A binder for this site on the (S)-ureidoglycine aminohydrolase cupin domain-containing protein from Paracoccaceae had to satisfy two kinds of chemistry. Nonpolar side chains, which favor burial, lay among charged groups and exposed backbone, which need polar partners when they give up water.

Target sequence: MSGITHVHRLGRDGAPEPADAAPGKLLAGSPRSDVWNAFSDPSGRFHAGIWRAEAGVRAVSYTETELCVILEGRVRLTSDDGSAEFGPGDAFVVAAGFSGTWECIGEVAKIYAILEP

Starting minibinder, 68 residues: PPGESGPEPTPDQAENAKRVAKLIKKMIKALASGKISKELYVELLKIAARAYKEGAEEYFERIKYELQ

The binder met the target through an N-terminal loop and two helices. All structures and binding outcomes described here were computed predictions, not measurements. Each variant carried one binder mutation and was compared with the parent sequence, the best design up to that point.

Lys38Trp replaced a helix 2 lysine that formed a salt bridge with target Glu85 but lay near the like-charged Arg76. According to the model, it probably impaired recognition of the target. The tryptophan could not be placed reliably, so loss of the charge pair was only a tentative explanation.

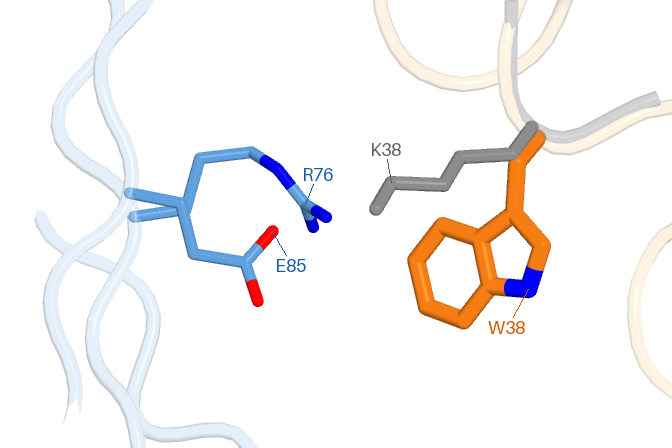
Lys38Trp is shown with the old side chain in gray, the new one in orange, and target Arg76 and Glu85 in blue. Here and below, any dashes link polar atoms that lie close in one sampled model; the text goes by what most predictions agree on, which may be fewer bonds.

Val20Thr put a hydroxyl where a helix 1 valine rested against target Leu27. Introducing it left predicted affinity essentially unchanged. Threonine kept no steady contact, but the binder's loop gained hydrogen bonds to target Thr63 and Lys25, which may have compensated.

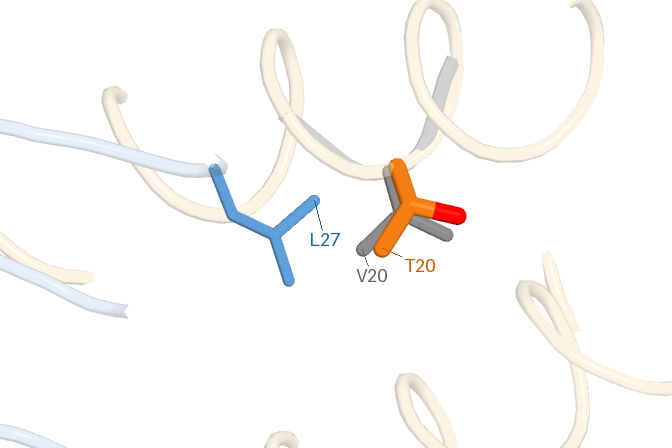
Val20Thr is shown beside target Leu27.

Lys46Asn shortened a helix 2 residue that touched target Gly82. Predicted affinity was classed as unaltered. Asparagine lay against target Asp80 and hydrogen-bonded to its backbone, apparently an even trade, and the starting sequence remained the parent.

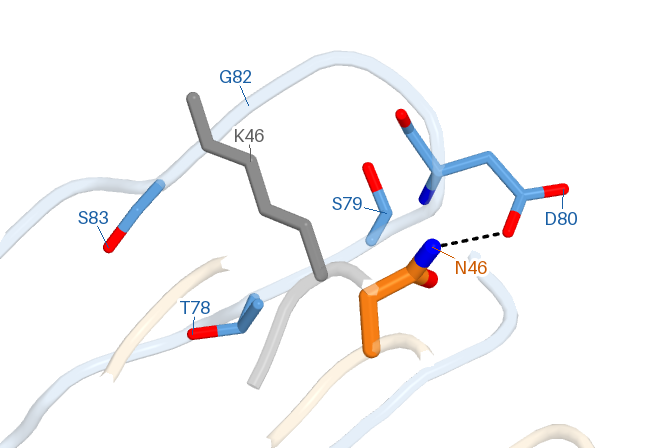
Lys46Asn is shown near target Thr78, Ser79, Asp80, Gly82 and Ser83.

Tyr52Trp enlarged a helix 2 ring that leaned on target Ala59. The variant far outperformed the parent sequence in predicted binding. Tryptophan kept that contact, reached target Leu27 and hydrogen-bonded to the backbone of target Gly24. The binder's loop also gained hydrogen bonds, although some helix packing was lost. The indole probably suited this patch by supplying both a broad nonpolar face and an NH donor. The mutation was carried forward.

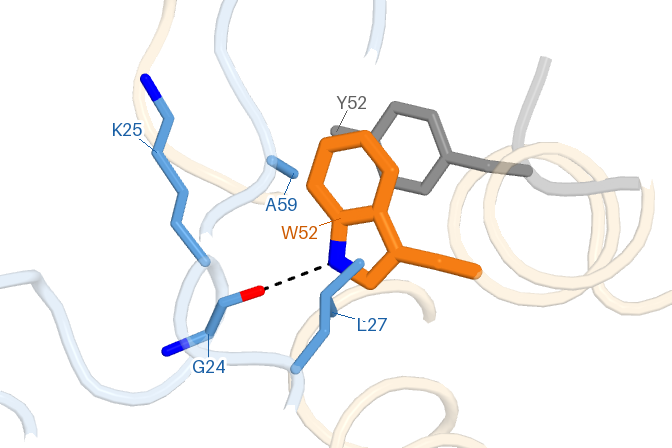
Tyr52Trp is shown with target Gly24, Lys25, Leu27 and Ala59.

Ala17Ser added a hydroxyl to a helix 1 residue seated against target Gly24. Swapped into the new parent sequence, it severely impaired modelled binding. Serine still touched Gly24, while contacts shifted at the binder's N-terminus. The hydroxyl may have been partly buried without a partner.

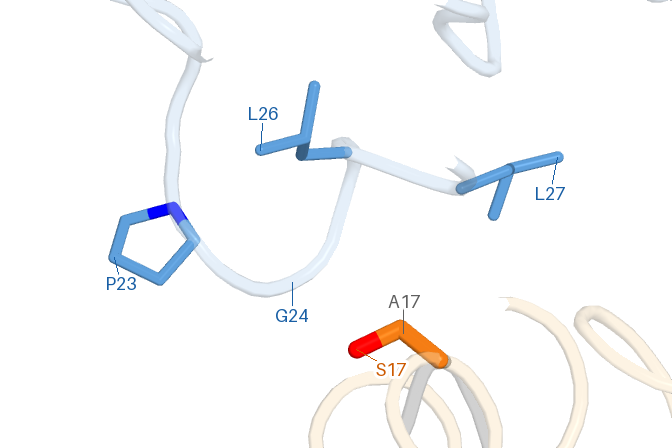
Ala17Ser is shown with target Pro23, Gly24, Leu26 and Leu27.

Lys38Ser removed the positive charge paired with target Glu85. It was predicted to weaken binding. Serine made no lasting contact with the target. Since both a large and a small neutral replacement had fared worse, the salt bridge probably mattered.

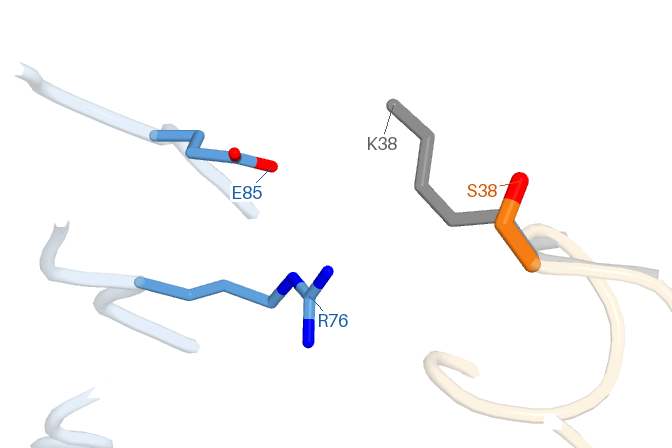
Lys38Ser is shown opposite target Arg76 and Glu85.

Ala14Leu enlarged a helix 1 residue that only grazed target Gly24. In the model, recognition of the target fell sharply. Leucine made fuller contact with Gly24, and nothing in the contacts explained so large a loss.

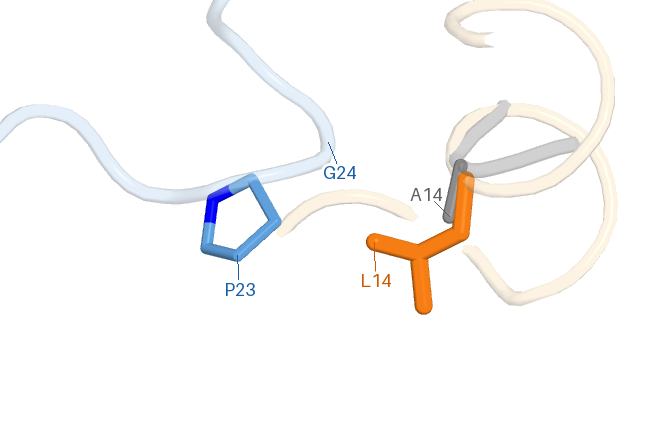
Ala14Leu is shown beside target Pro23 and Gly24.

Ser5Ala removed the hydroxyl from a loop residue hydrogen-bonded to target Thr63 and Glu64. Introducing it decreased predicted affinity. Alanine bonded to Thr63 through its backbone but merely touched Glu64. A methyl group probably offered too little packing to repay the lost polar interactions.

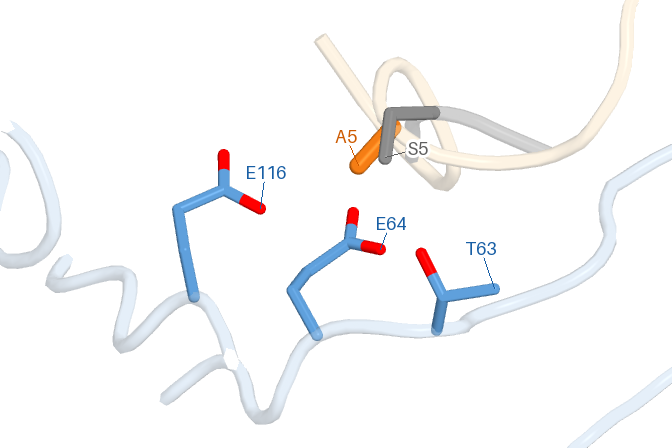
Ser5Ala is shown with target Thr63, Glu64 and Glu116.

Pro2Trp replaced a loop proline nestled among target Val35, Trp51, Tyr112 and Ile114. Predicted affinity was compromised. Tryptophan touched the same residues, but binder Pro1 lost contact with target Trp51 and Trp102, and binder Gly3 lost its hydrogen bond to target Glu66. The bulky ring may have displaced its neighbors.

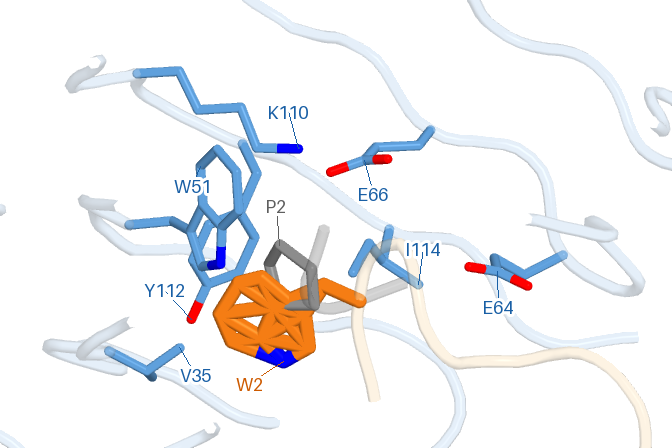
Pro2Trp is shown among target residues including Val35, Trp51, Tyr112 and Ile114.

Pro7Tyr changed a loop proline whose backbone hydrogen-bonded to target Lys25. The variant fell short of the parent sequence in predicted binding. Tyrosine kept the bond and added packing against Lys25, but binder Gly3 and Ser5 lost hydrogen bonds to target Glu66, Thr63 and Glu64. Proline's rigid ring had perhaps held the loop in position.

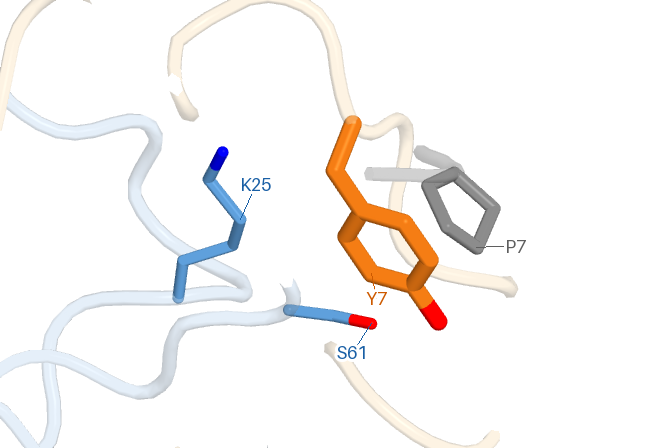
Pro7Tyr is shown with target Lys25 and Ser61.

Ala49Phe placed an aromatic ring on helix 2, where alanine just brushed target Thr101. Swapped into the parent sequence, it strengthened predicted binding. Phenylalanine spread across target Ala59, Ser99, Gly100 and Thr101, although the binder's N-terminus lost some packing. These small target residues probably left room for a flat ring to bury surface that alanine could not reach. The mutation joined Trp52 in the parent sequence.

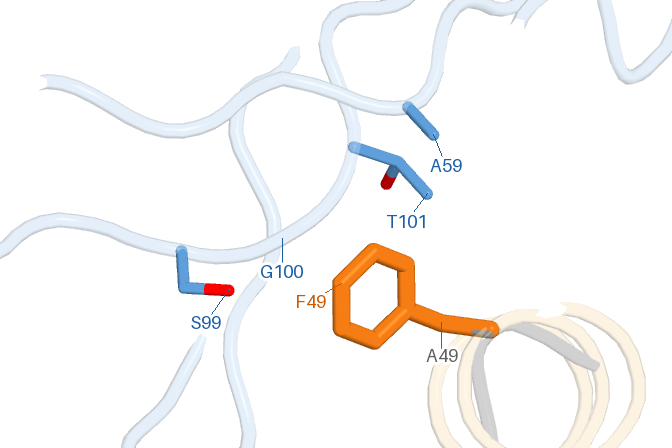
Ala49Phe is shown with target Ala59, Ser99, Gly100 and Thr101.

Tyr41Ala truncated a helix 2 tyrosine that lay against target Arg76 and Glu103 and hydrogen-bonded to the latter. It was predicted to impair binding. Alanine held no stable contact, suggesting that the ring, its hydroxyl or both had contributed.

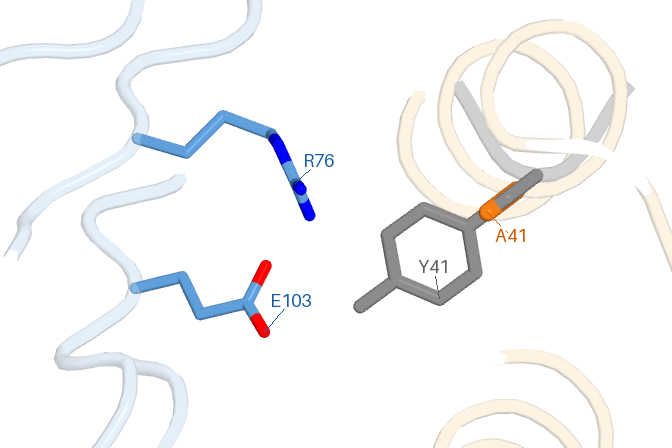
Tyr41Ala is shown opposite target Arg76 and Glu103.

Arg50Lys exchanged the helix 2 partner in a salt bridge with target Asp80. According to the model, it probably left recognition intact. Lysine formed the same bridge, so charge seemed more important than the group carrying it. The parent sequence kept arginine.

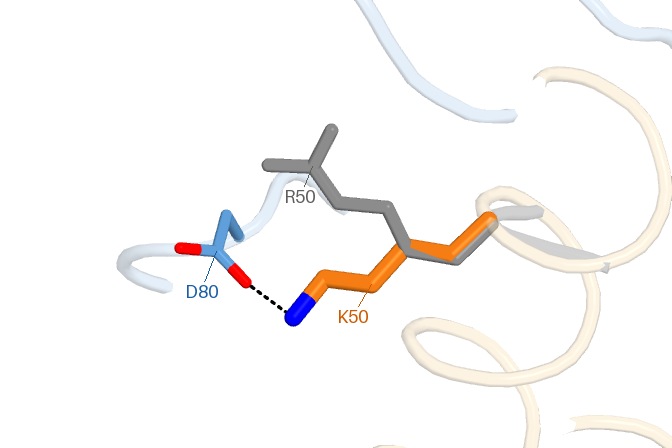
Arg50Lys is shown beside target Asp80.

Phe49Asn substituted a small amide for the ring covering target Ala59 and Ser99 through Thr101. Introducing it greatly decreased predicted affinity. Asparagine touched target Ser79 and Gly100 and hydrogen-bonded to Thr101, while binder helix 1 lost contacts with target Gly24 and Leu27. Like alanine, it apparently could not match the ring's nonpolar coverage.

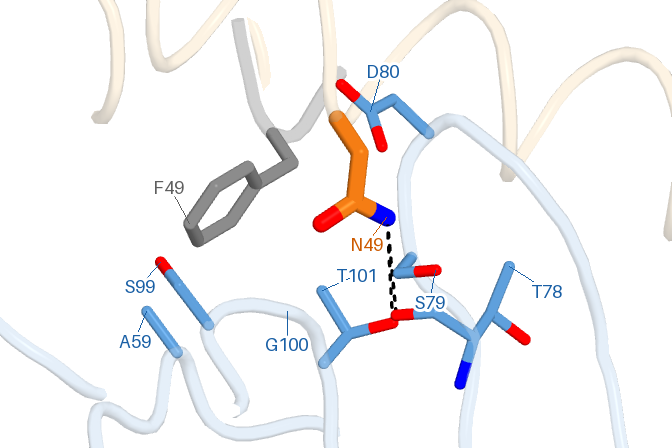
Phe49Asn is shown among target residues including Ala59, Ser79, Gly100 and Thr101.

Ser5Leu put a branched hydrocarbon in place of the serine bonded to target Thr63 and Glu64. Predicted affinity was about the same, and serine was retained. Leucine gave up the hydrogen bonds but lay against target Glu64 and Glu116. Its longer reach may have supplied the compensation that alanine lacked.

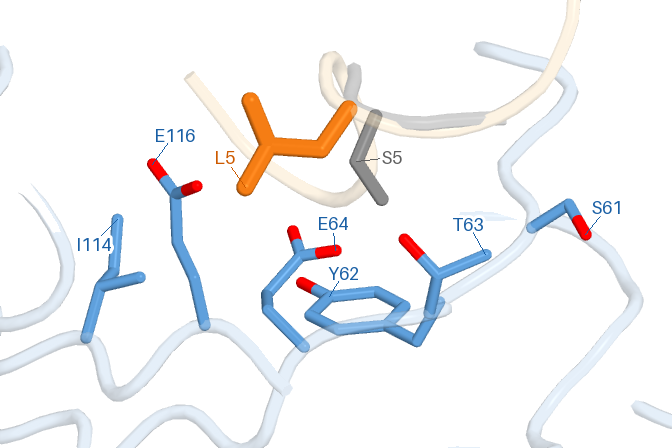
Ser5Leu is shown among target residues including Thr63, Glu64 and Glu116.

Pro2Tyr replaced the loop proline, which now touched target Trp51 and Trp102. The variant matched the parent sequence in predicted binding and was not adopted. Tyrosine met target Val35, Tyr112 and Ile114, and binder Pro1 regained target Trp102. The loop seemed to accommodate this ring more easily than tryptophan, although the two were tried in different parents.

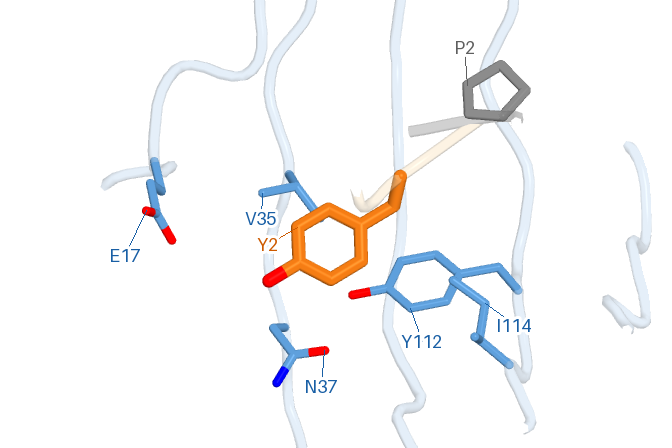
Pro2Tyr is shown near target Val35, Tyr112 and Ile114, with the old binder overlaid on the new pose.

Ala17Leu added nonpolar bulk where alanine sat against target Gly24. Swapped into the parent sequence, it greatly weakened modelled binding. Leucine touched target Gly24 and Leu27, but binder Val20 lost its own contact with Leu27. Together with the serine result, this suggested a close fit best suited to a methyl group.

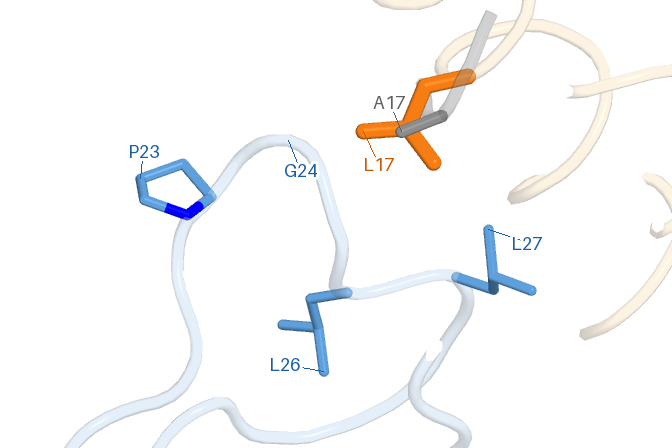
Ala17Leu is shown with target Pro23, Gly24, Leu26 and Leu27.

Ala14His placed an imidazole where alanine lightly touched target Gly24. It made no appreciable difference to predicted binding and was not kept. Histidine rested against target Pro23 and Gly24. Size alone therefore seemed unlikely to explain the leucine result, for which shape, polarity or the different parent may have mattered.

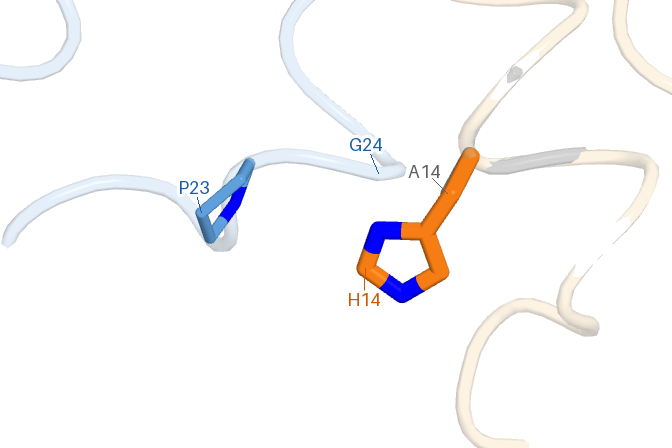
Ala14His is shown beside target Pro23 and Gly24.

The best design combined Ala49Phe and Tyr52Trp and was predicted to bind far better than the starting sequence, with a confidently modelled interface.

Final sequence: PPGESGPEPTPDQAENAKRVAKLIKKMIKALASGKISKELYVELLKIAFRAWKEGAEEYFERIKYELQ

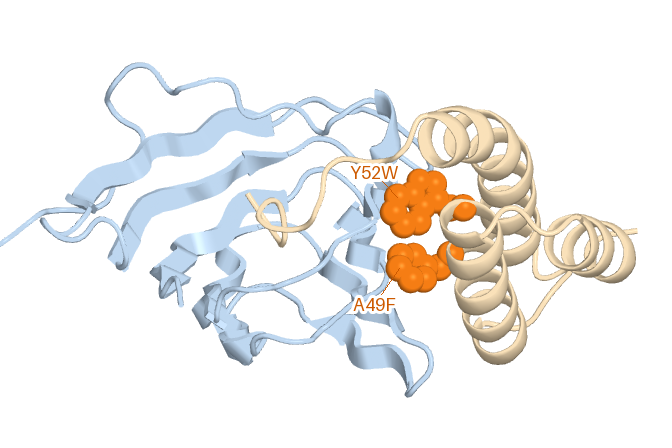
The final complex is shown with the target in pale blue, the binder in pale orange, and the side chains of binder Phe49 and Trp52 as orange spheres.

For this target, the predictions favored large aromatic side chains on binder helix 2: tryptophan at 52 to span target Leu27 and Ala59 while bonding to the Gly24 backbone, and phenylalanine at 49 to cover the small residues around target Gly100. They also favored keeping binder Tyr41 against target Glu103 and binder Lys38 opposite target Glu85, while either arginine or lysine at 50 served target Asp80. On helix 1, alanine was preferred at 17, and alanine or histidine at 14. The loop fared best with proline at 7, proline or tyrosine at 2, and a residue at 5 that either hydrogen-bonded, like serine, or packed broadly, like leucine.

The changes the predictions disfavored most were a small polar residue at 49, a hydroxyl or extra bulk at 17, and leucine at 14. They also argued against removing the charge at 38 or the ring at 41, against alanine at 5, and against bulky loop substitutions that cost neighboring residues their contacts.